# Side-chain swaps in a minibinder against a DUF305 protein

The helical site on this DUF305 domain-containing protein from Enterobacterales poses a problem of mixed chemistry. Hydrophobic side chains lie among polar and charged ones, so a binder must cover the former without stranding the latter away from water or a bonding partner.

Target sequence: MKHIYNLFLASLFTPLFYLPAAWAQSGGHPHTATPHAHYQDDPAFITKMDKIMVEMHQGMSEVALTGNKDIDFMIMMIPHHQGAIDMSRLILETSQDKEVQNMALSIITEQENEIAIMNQLIKEKKNAH

Starting minibinder, 63 residues: MRLWKTKEALEEAQAVSERVLAEQRKELRAEMGGPLTREQLAFVERVERRSRRFFRRLLKQYD

Backbone model:
């Protein structure tokens, strides 16, 4: 009964959760780093990525929980998916790497569809009572 | 265990998914500045096929 959900979850990658932490660990010295200067051809990239990550976490933490853990999981996963979509759209603006572009297109397509499915499941579960 | 209470509710969810996938393809074309290449399309179509397979399997439970 879990193979369909495993297929969807397997397309969401753990690397996204680890990359922001690595960037946060790299800053620190007043004379050795400016966080937004590492991408000379897109100096706003890190700032935009950080803003998306902040908005994603804020959306996940600020949702109104219903007390039904199956519904509340999806309510929290929707803003998480939106953050992944926004990051993927951001890299599409500047990337010239075909493999990265292909990955971003896959992420956007799959996660927009998953948001739609989760919204329908939330509606169905709320109407069941 | 049925994820949707009725076949009609599942068919509604399927219709929403198909509409989202179609709109997403149009939006991606606009963002990429033209038609997707064959390789880019293959990635998008793989996701679309997965979604259709998901709904096809679920619909069998309502026969």
């Amino acid at each position: 009964m879990k193979h369909i959900y495993n297929l969807f979850l397997a397309s969401l990658f753990t690397p996204l959760f680890y990359l922001p932490a690595a960037w946060a660990q790299s800053g620190g010295h007043p004379h050795t780093a400016t966080p937004h200067a590492h991408y000379q051809d897109d100096p706003a990239f890190i700032t935009k990525m950080d803003k998306i990550m902040v908005e994603m976490h804020q959306g996940m933490s600020e949702v109104a929980l219903t007390g039904n853990k199956d519904i509340d999981f999806m309510i929290m996963m929707i803003p998480h998916h939106q953050g992944a979509i926004d990051m993927s759209r951001l890299i599409l603006e500047t990337s010239q790497d075909k493999e990265v572009q292909n990955m971003a297109l896959s992420i956007i397509t799959e996660q927009e569809n998953e948001i739609a499915i989760m919204n329908q499941l939330i509606k169905e579960k709320k109407n069941a009572h | 265990m049925r994820l949707w209470k009725t076949k009609e509710a599942l068919e509604e969810a399927q219709a929403v998914s198909e509409r989202v996938l179609a709109e997403q393809r149009k939006e991606l074309r606009a963002e990429m500045g033209g038609p997707l290449t064959r390789e880019q399309l293959a990635f998008v179509e793989r996701v679309e096929r997965r979604s259709r397979r998901f709904f096809r399997r679920l619909l069998k439970q309502y026969d």

The binder meets the site with two helices and an N-terminal loop. All structures and outcomes here are computational predictions, assessed at the interface rather than measured. Each candidate makes one swap in the running best, initially the starting design.

## 1. Q24I

Binder Gln24, on helix 1, hydrogen-bonds to target Arg89 and lies against Ile108 and Glu112. Carrying Q24I, the binder is predicted to attach with about equal firmness, so the starting design stays. Isoleucine touches target Thr109 and Glu112, and its nonpolar contact may offset the lost hydrogen bond.

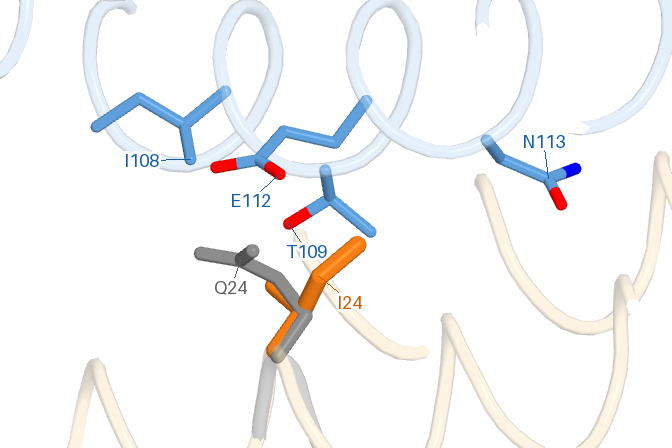
Q24I overlaid, with the old side chain gray, the new one orange, and target Ile108, Thr109, Glu112 and Asn113 blue. The close-ups each come from a single predicted structure, whose polar contacts are dashed; the text counts only contacts that most of the models share.

## 2. F43A

Binder Phe43, on helix 2, rests against target Asn102 and Ser106. For predicted binding, F43A is beneficial, and it enters the running best. Alanine touches only Asn102, and binder Glu39 loses its hydrogen bond to that residue. These losses do not explain the gain, though the bulky ring may have suited this polar patch poorly.

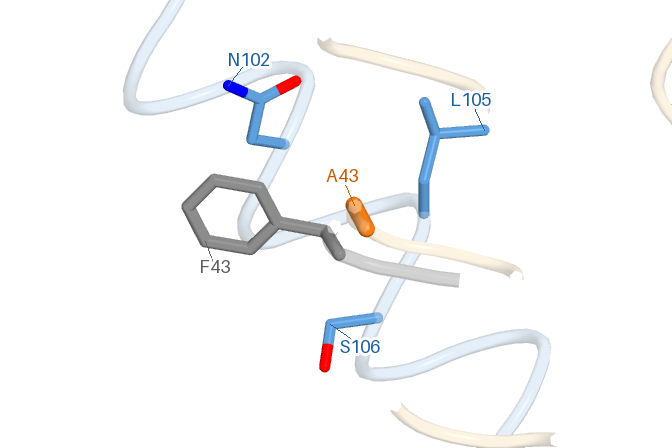
F43A beside target Asn102, Leu105 and Ser106.

## 3. V47L

Binder Val47, on helix 2, contacts target Thr109 and Glu110. Computed affinity following V47L turns out far lower, and valine stays. The candidate cannot be placed reliably on the target; leucine's longer reach may not fit between the helices.

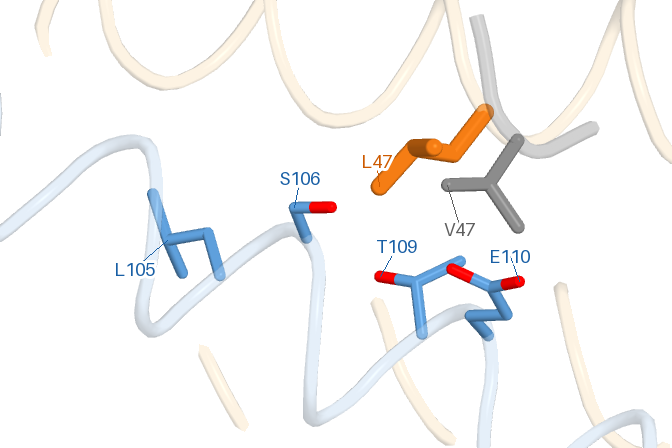
V47L with target Leu105, Ser106, Thr109 and Glu110.

## 4. S51Q

Binder Ser51, on helix 2, hydrogen-bonds to target Asn113. When S51Q is introduced into the running best, predicted binding declines, and the swap is dropped. The bound arrangement is uncertain. Glutamine can also hydrogen-bond, but may overshoot a partner within serine's reach.

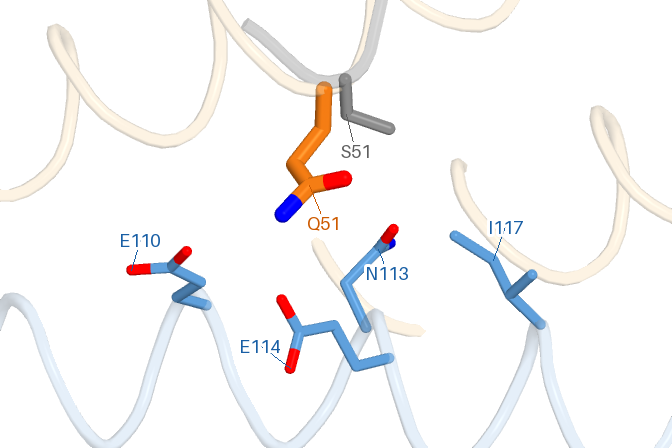
S51Q near target Glu110, Asn113, Glu114 and Ile117.

## 5. V16N

Binder Val16, on helix 1, leans on target Gln120. The modelled affinity of the V16N variant comes out behind that of the running best, which stands. No dependable complex emerges, but a polar amide plausibly covers the methylene groups of Gln120 less well than valine does.

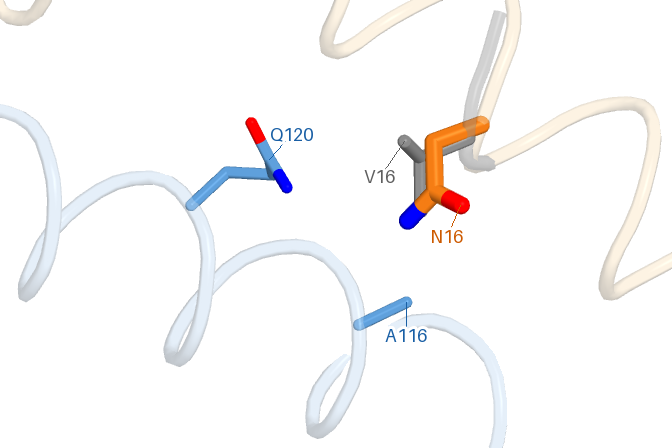
V16N laid onto the earlier pose, with target Ala116 and Gln120.

## 6. V44Y

Binder Val44, on helix 2, only grazes target Leu105 and Thr109. With the running best as the baseline, V44Y sharply lowers predicted affinity and is set aside. Its binding geometry is unresolved, though a large aromatic ring may crowd the space that valine occupies.

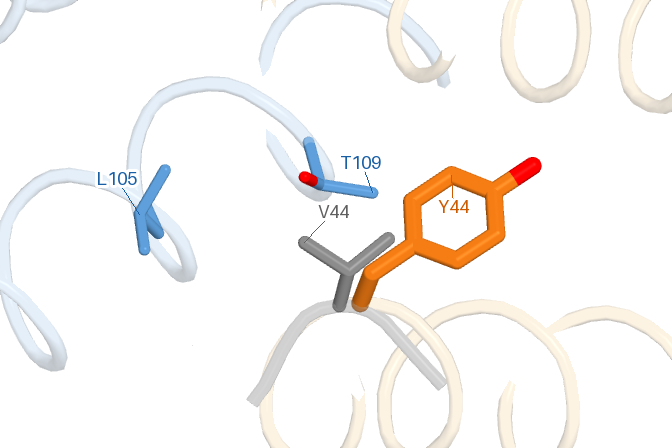
V44Y laid onto the earlier pose, with target Leu105 and Thr109.

## 7. E31L

Binder Glu31, on helix 1, lies against target Arg89 and forms a salt bridge with it. Carrying E31L, the binder is expected to attach far more firmly, and this candidate becomes the running best.

Leucine keeps contact with Arg89 and reaches target Leu92. Binder Met32 and Val47 also pick up target Leu105 and Ser106, respectively. Covering Leu92 and the arginine's hydrocarbon stem probably outweighs both the lost salt bridge and a new like-charge approach between binder Glu27 and target Glu112.

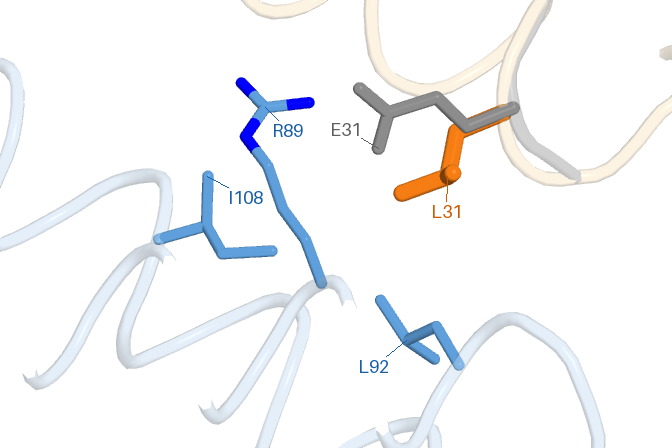
E31L overlaid beside target Arg89, Leu92 and Ile108.

## 8. S17Q

Binder Ser17, on helix 1, hydrogen-bonds to target Asn113. As far as modelled binding goes, S17Q is strongly detrimental, so serine stays. Glutamine preserves the bond and reaches target Ile117, but binder Val20 and Leu21 lose contact with target Glu112 and Asn113, among other shifts. The longer side chain may push its neighbours off the surface.

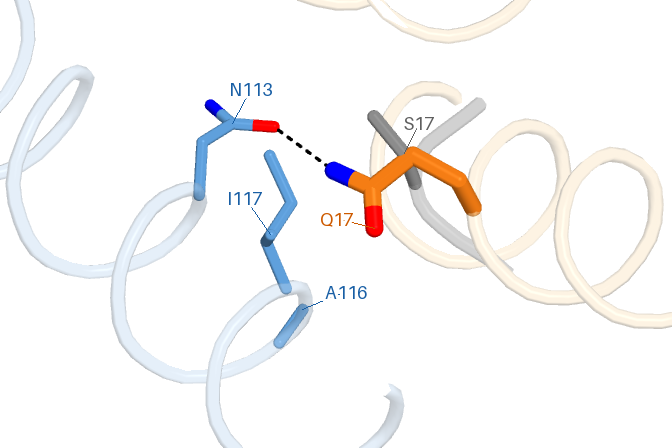
S17Q with target Asn113, Ala116 and Ile117.

## 9. S17N

A shorter amide now replaces binder Ser17, the partner of target Asn113. Predicted affinity following S17N turns out much lower, and the swap is discarded. Asparagine merely brushes target Asn113, Ile117 and Gln120. Although hydrogen bonds form elsewhere, binder Lys5 loses its backbone bond to target Glu124, and binder Glu12 its salt bridge to target Lys123. Both amides seem too large here.

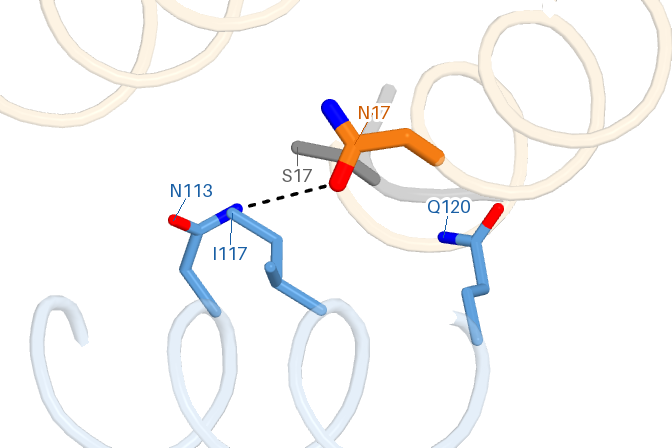
S17N with target Asn113, Ile117 and Gln120.

## 10. L21H

Binder Leu21, on helix 1, sits against target Asn113. When L21H is introduced, computed binding declines steeply, so leucine remains. Histidine hardly reaches Asn113, and binder Val20 and Met32 lose target Ala116 and Leu105. The rigid polar ring probably disturbs packing more than new bonds from binder Gln24 to the target backbone can repay.

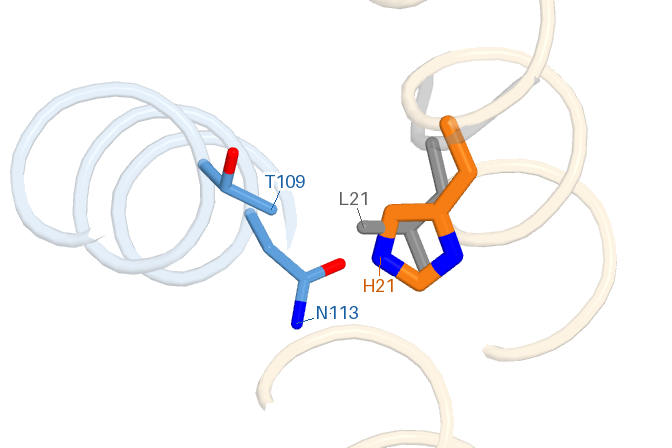
L21H beside target Thr109 and Asn113.

## 11. R2E

Binder Arg2, in the loop, has no lasting partner on the target. Set against the running best, the R2E variant comes out behind in predicted affinity and is not kept. Glutamate touches target Met1, which does not explain the decline. Charge reversal could be unfavorable near acidic target residues.

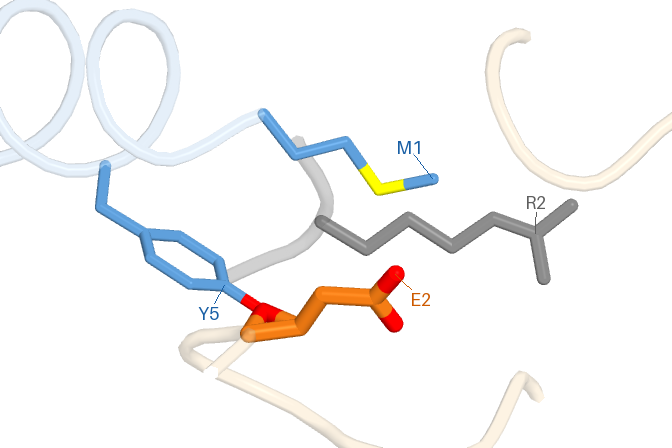
R2E overlaid near target Met1 and Tyr5.

## 12. V44S

Serine replaces binder Val44, which skims target Leu105 and Thr109. Relative to the running best, V44S greatly lowers expected affinity, and valine is retained. Placement on the target is uncertain. Since both larger and smaller replacements fare badly, a compact hydrophobic group may be needed to support the binder's own packing.

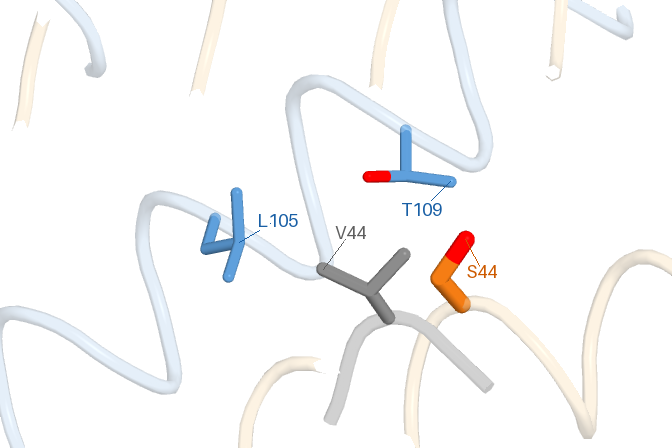
V44S beside target Leu105 and Thr109.

## 13. F55S

Binder Phe55, on helix 2, covers target Ile117. Carrying F55S, the binder is predicted to attach far less firmly, so the ring stays. Serine makes no persistent contact with the target, presumably leaving hydrophobic surface on Ile117 exposed.

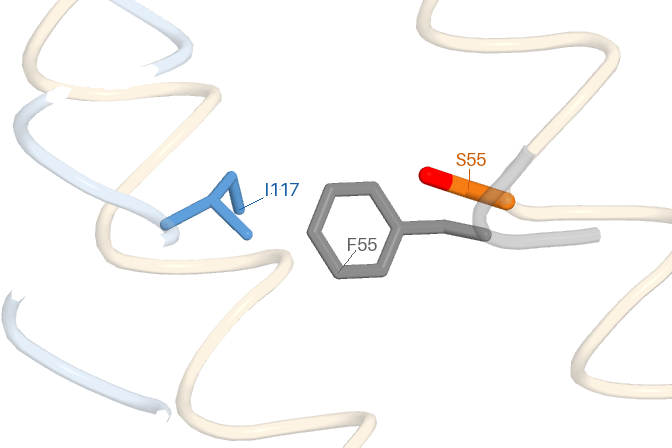
F55S with target Ile117.

## 14. V16G

Glycine removes the side chain with which binder Val16 meets target Gln120. For computed binding, V16G is highly detrimental and is dropped. That contact disappears, as does the salt bridge from binder Glu12 to target Lys123. Glycine and asparagine both lack valine's nonpolar bulk and tend to destabilize helices, which may explain both declines.

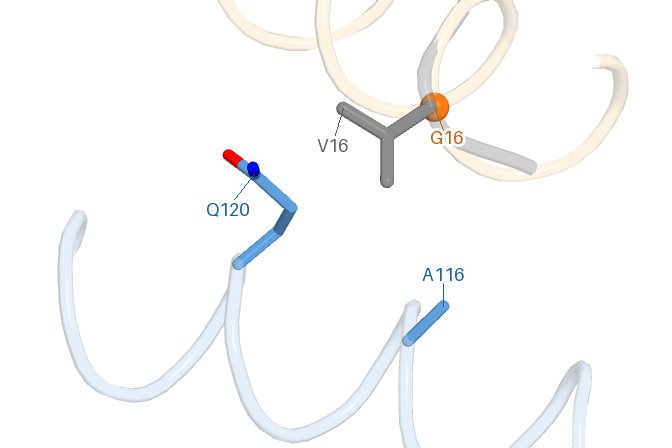
V16G near target Ala116 and Gln120.

## 15. Q24T

In the running best, binder Gln24 touches only target Glu112. Modelled affinity following Q24T turns out far higher, and the swap is carried forward. Threonine settles against target Ile108 and Thr109, while binder Gln40 loses its hydrogen bond to target Gln101. Isoleucine, also branched but larger, is neutral in an earlier background, so threonine's smaller size or hydroxyl may matter more than branching alone.

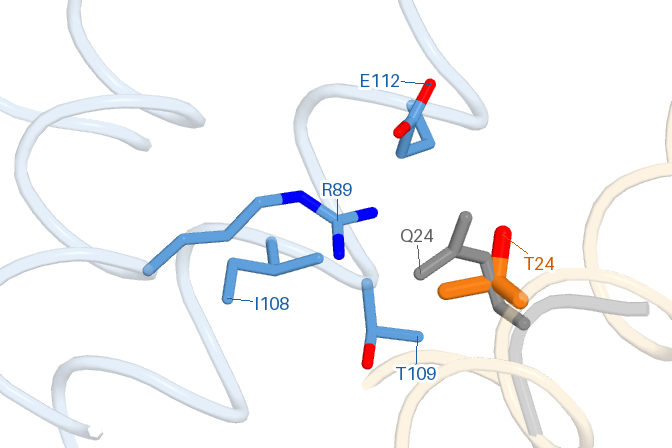
Q24T among target Arg89, Ile108, Thr109 and Glu112.

## 16. W4F

Binder Trp4, in the loop, rests on target Leu121 and Glu124. When W4F is introduced, predicted binding holds roughly steady, and tryptophan stays. Phenylalanine keeps both partners and adds target Gln120, while binder Gln40 regains its bond to target Gln101. Either aromatic side chain appears able to cover this patch.

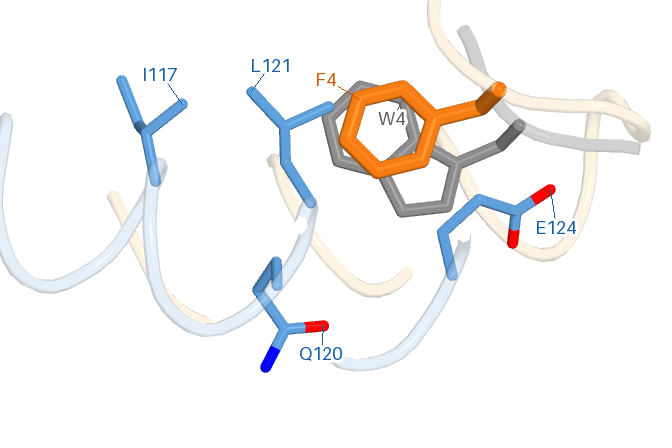
W4F with target Ile117, Gln120, Leu121 and Glu124.

## 17. L31M

Binder Leu31 contacts target Arg89 and Leu92. The computed affinity of the L31M variant comes out about even with the running best, so leucine remains. Methionine reaches the same residues, suggesting that nonpolar character matters more here than exact shape.

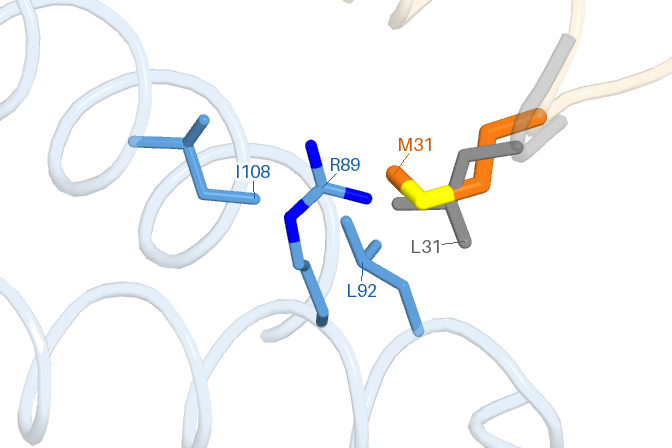
L31M beside target Arg89, Leu92 and Ile108.

## The overall best and the target's preferences

The best design combines F43A, E31L and Q24T. It is predicted to bind far better than the start, through a confidently modelled interface.

Final sequence: MRLWKTKEALEEAQAVSERVLAETRKELRALMGGPLTREQLAAVERVERRSRRFFRRLLKQYD

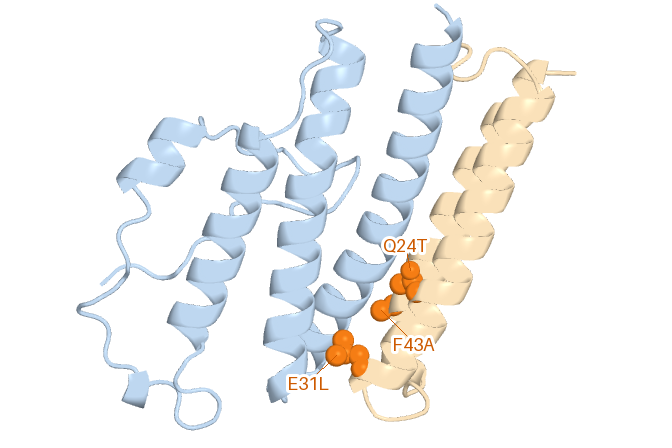
The final complex, with the target pale blue, the binder pale orange and side chains that differ from the start as orange spheres.

At the centre of the site, the predictions favor serines at binder positions 17 and 51, hydrogen-bonded to target Asn113, with binder Leu21 alongside. They also favor compact side chains along the target helix: valine at binder positions 16, 44 and 47, threonine at 24 and alanine at 43.

Toward the ends, they favor larger nonpolar groups: leucine or methionine at binder position 31 against target Arg89 and Leu92, phenylalanine at 55 over target Ile117, and either tested aromatic at 4 over target Leu121. Binder Glu12, Glu27 and Arg50 form modelled salt bridges with target Lys123, Arg89 and Glu110, respectively, though no swap tests them directly.

The predictions argue against longer side chains at binder positions 17, 47 and 51, polar replacements at 16, 21, 44 and 55, glycine at 16, and charge reversal at 2.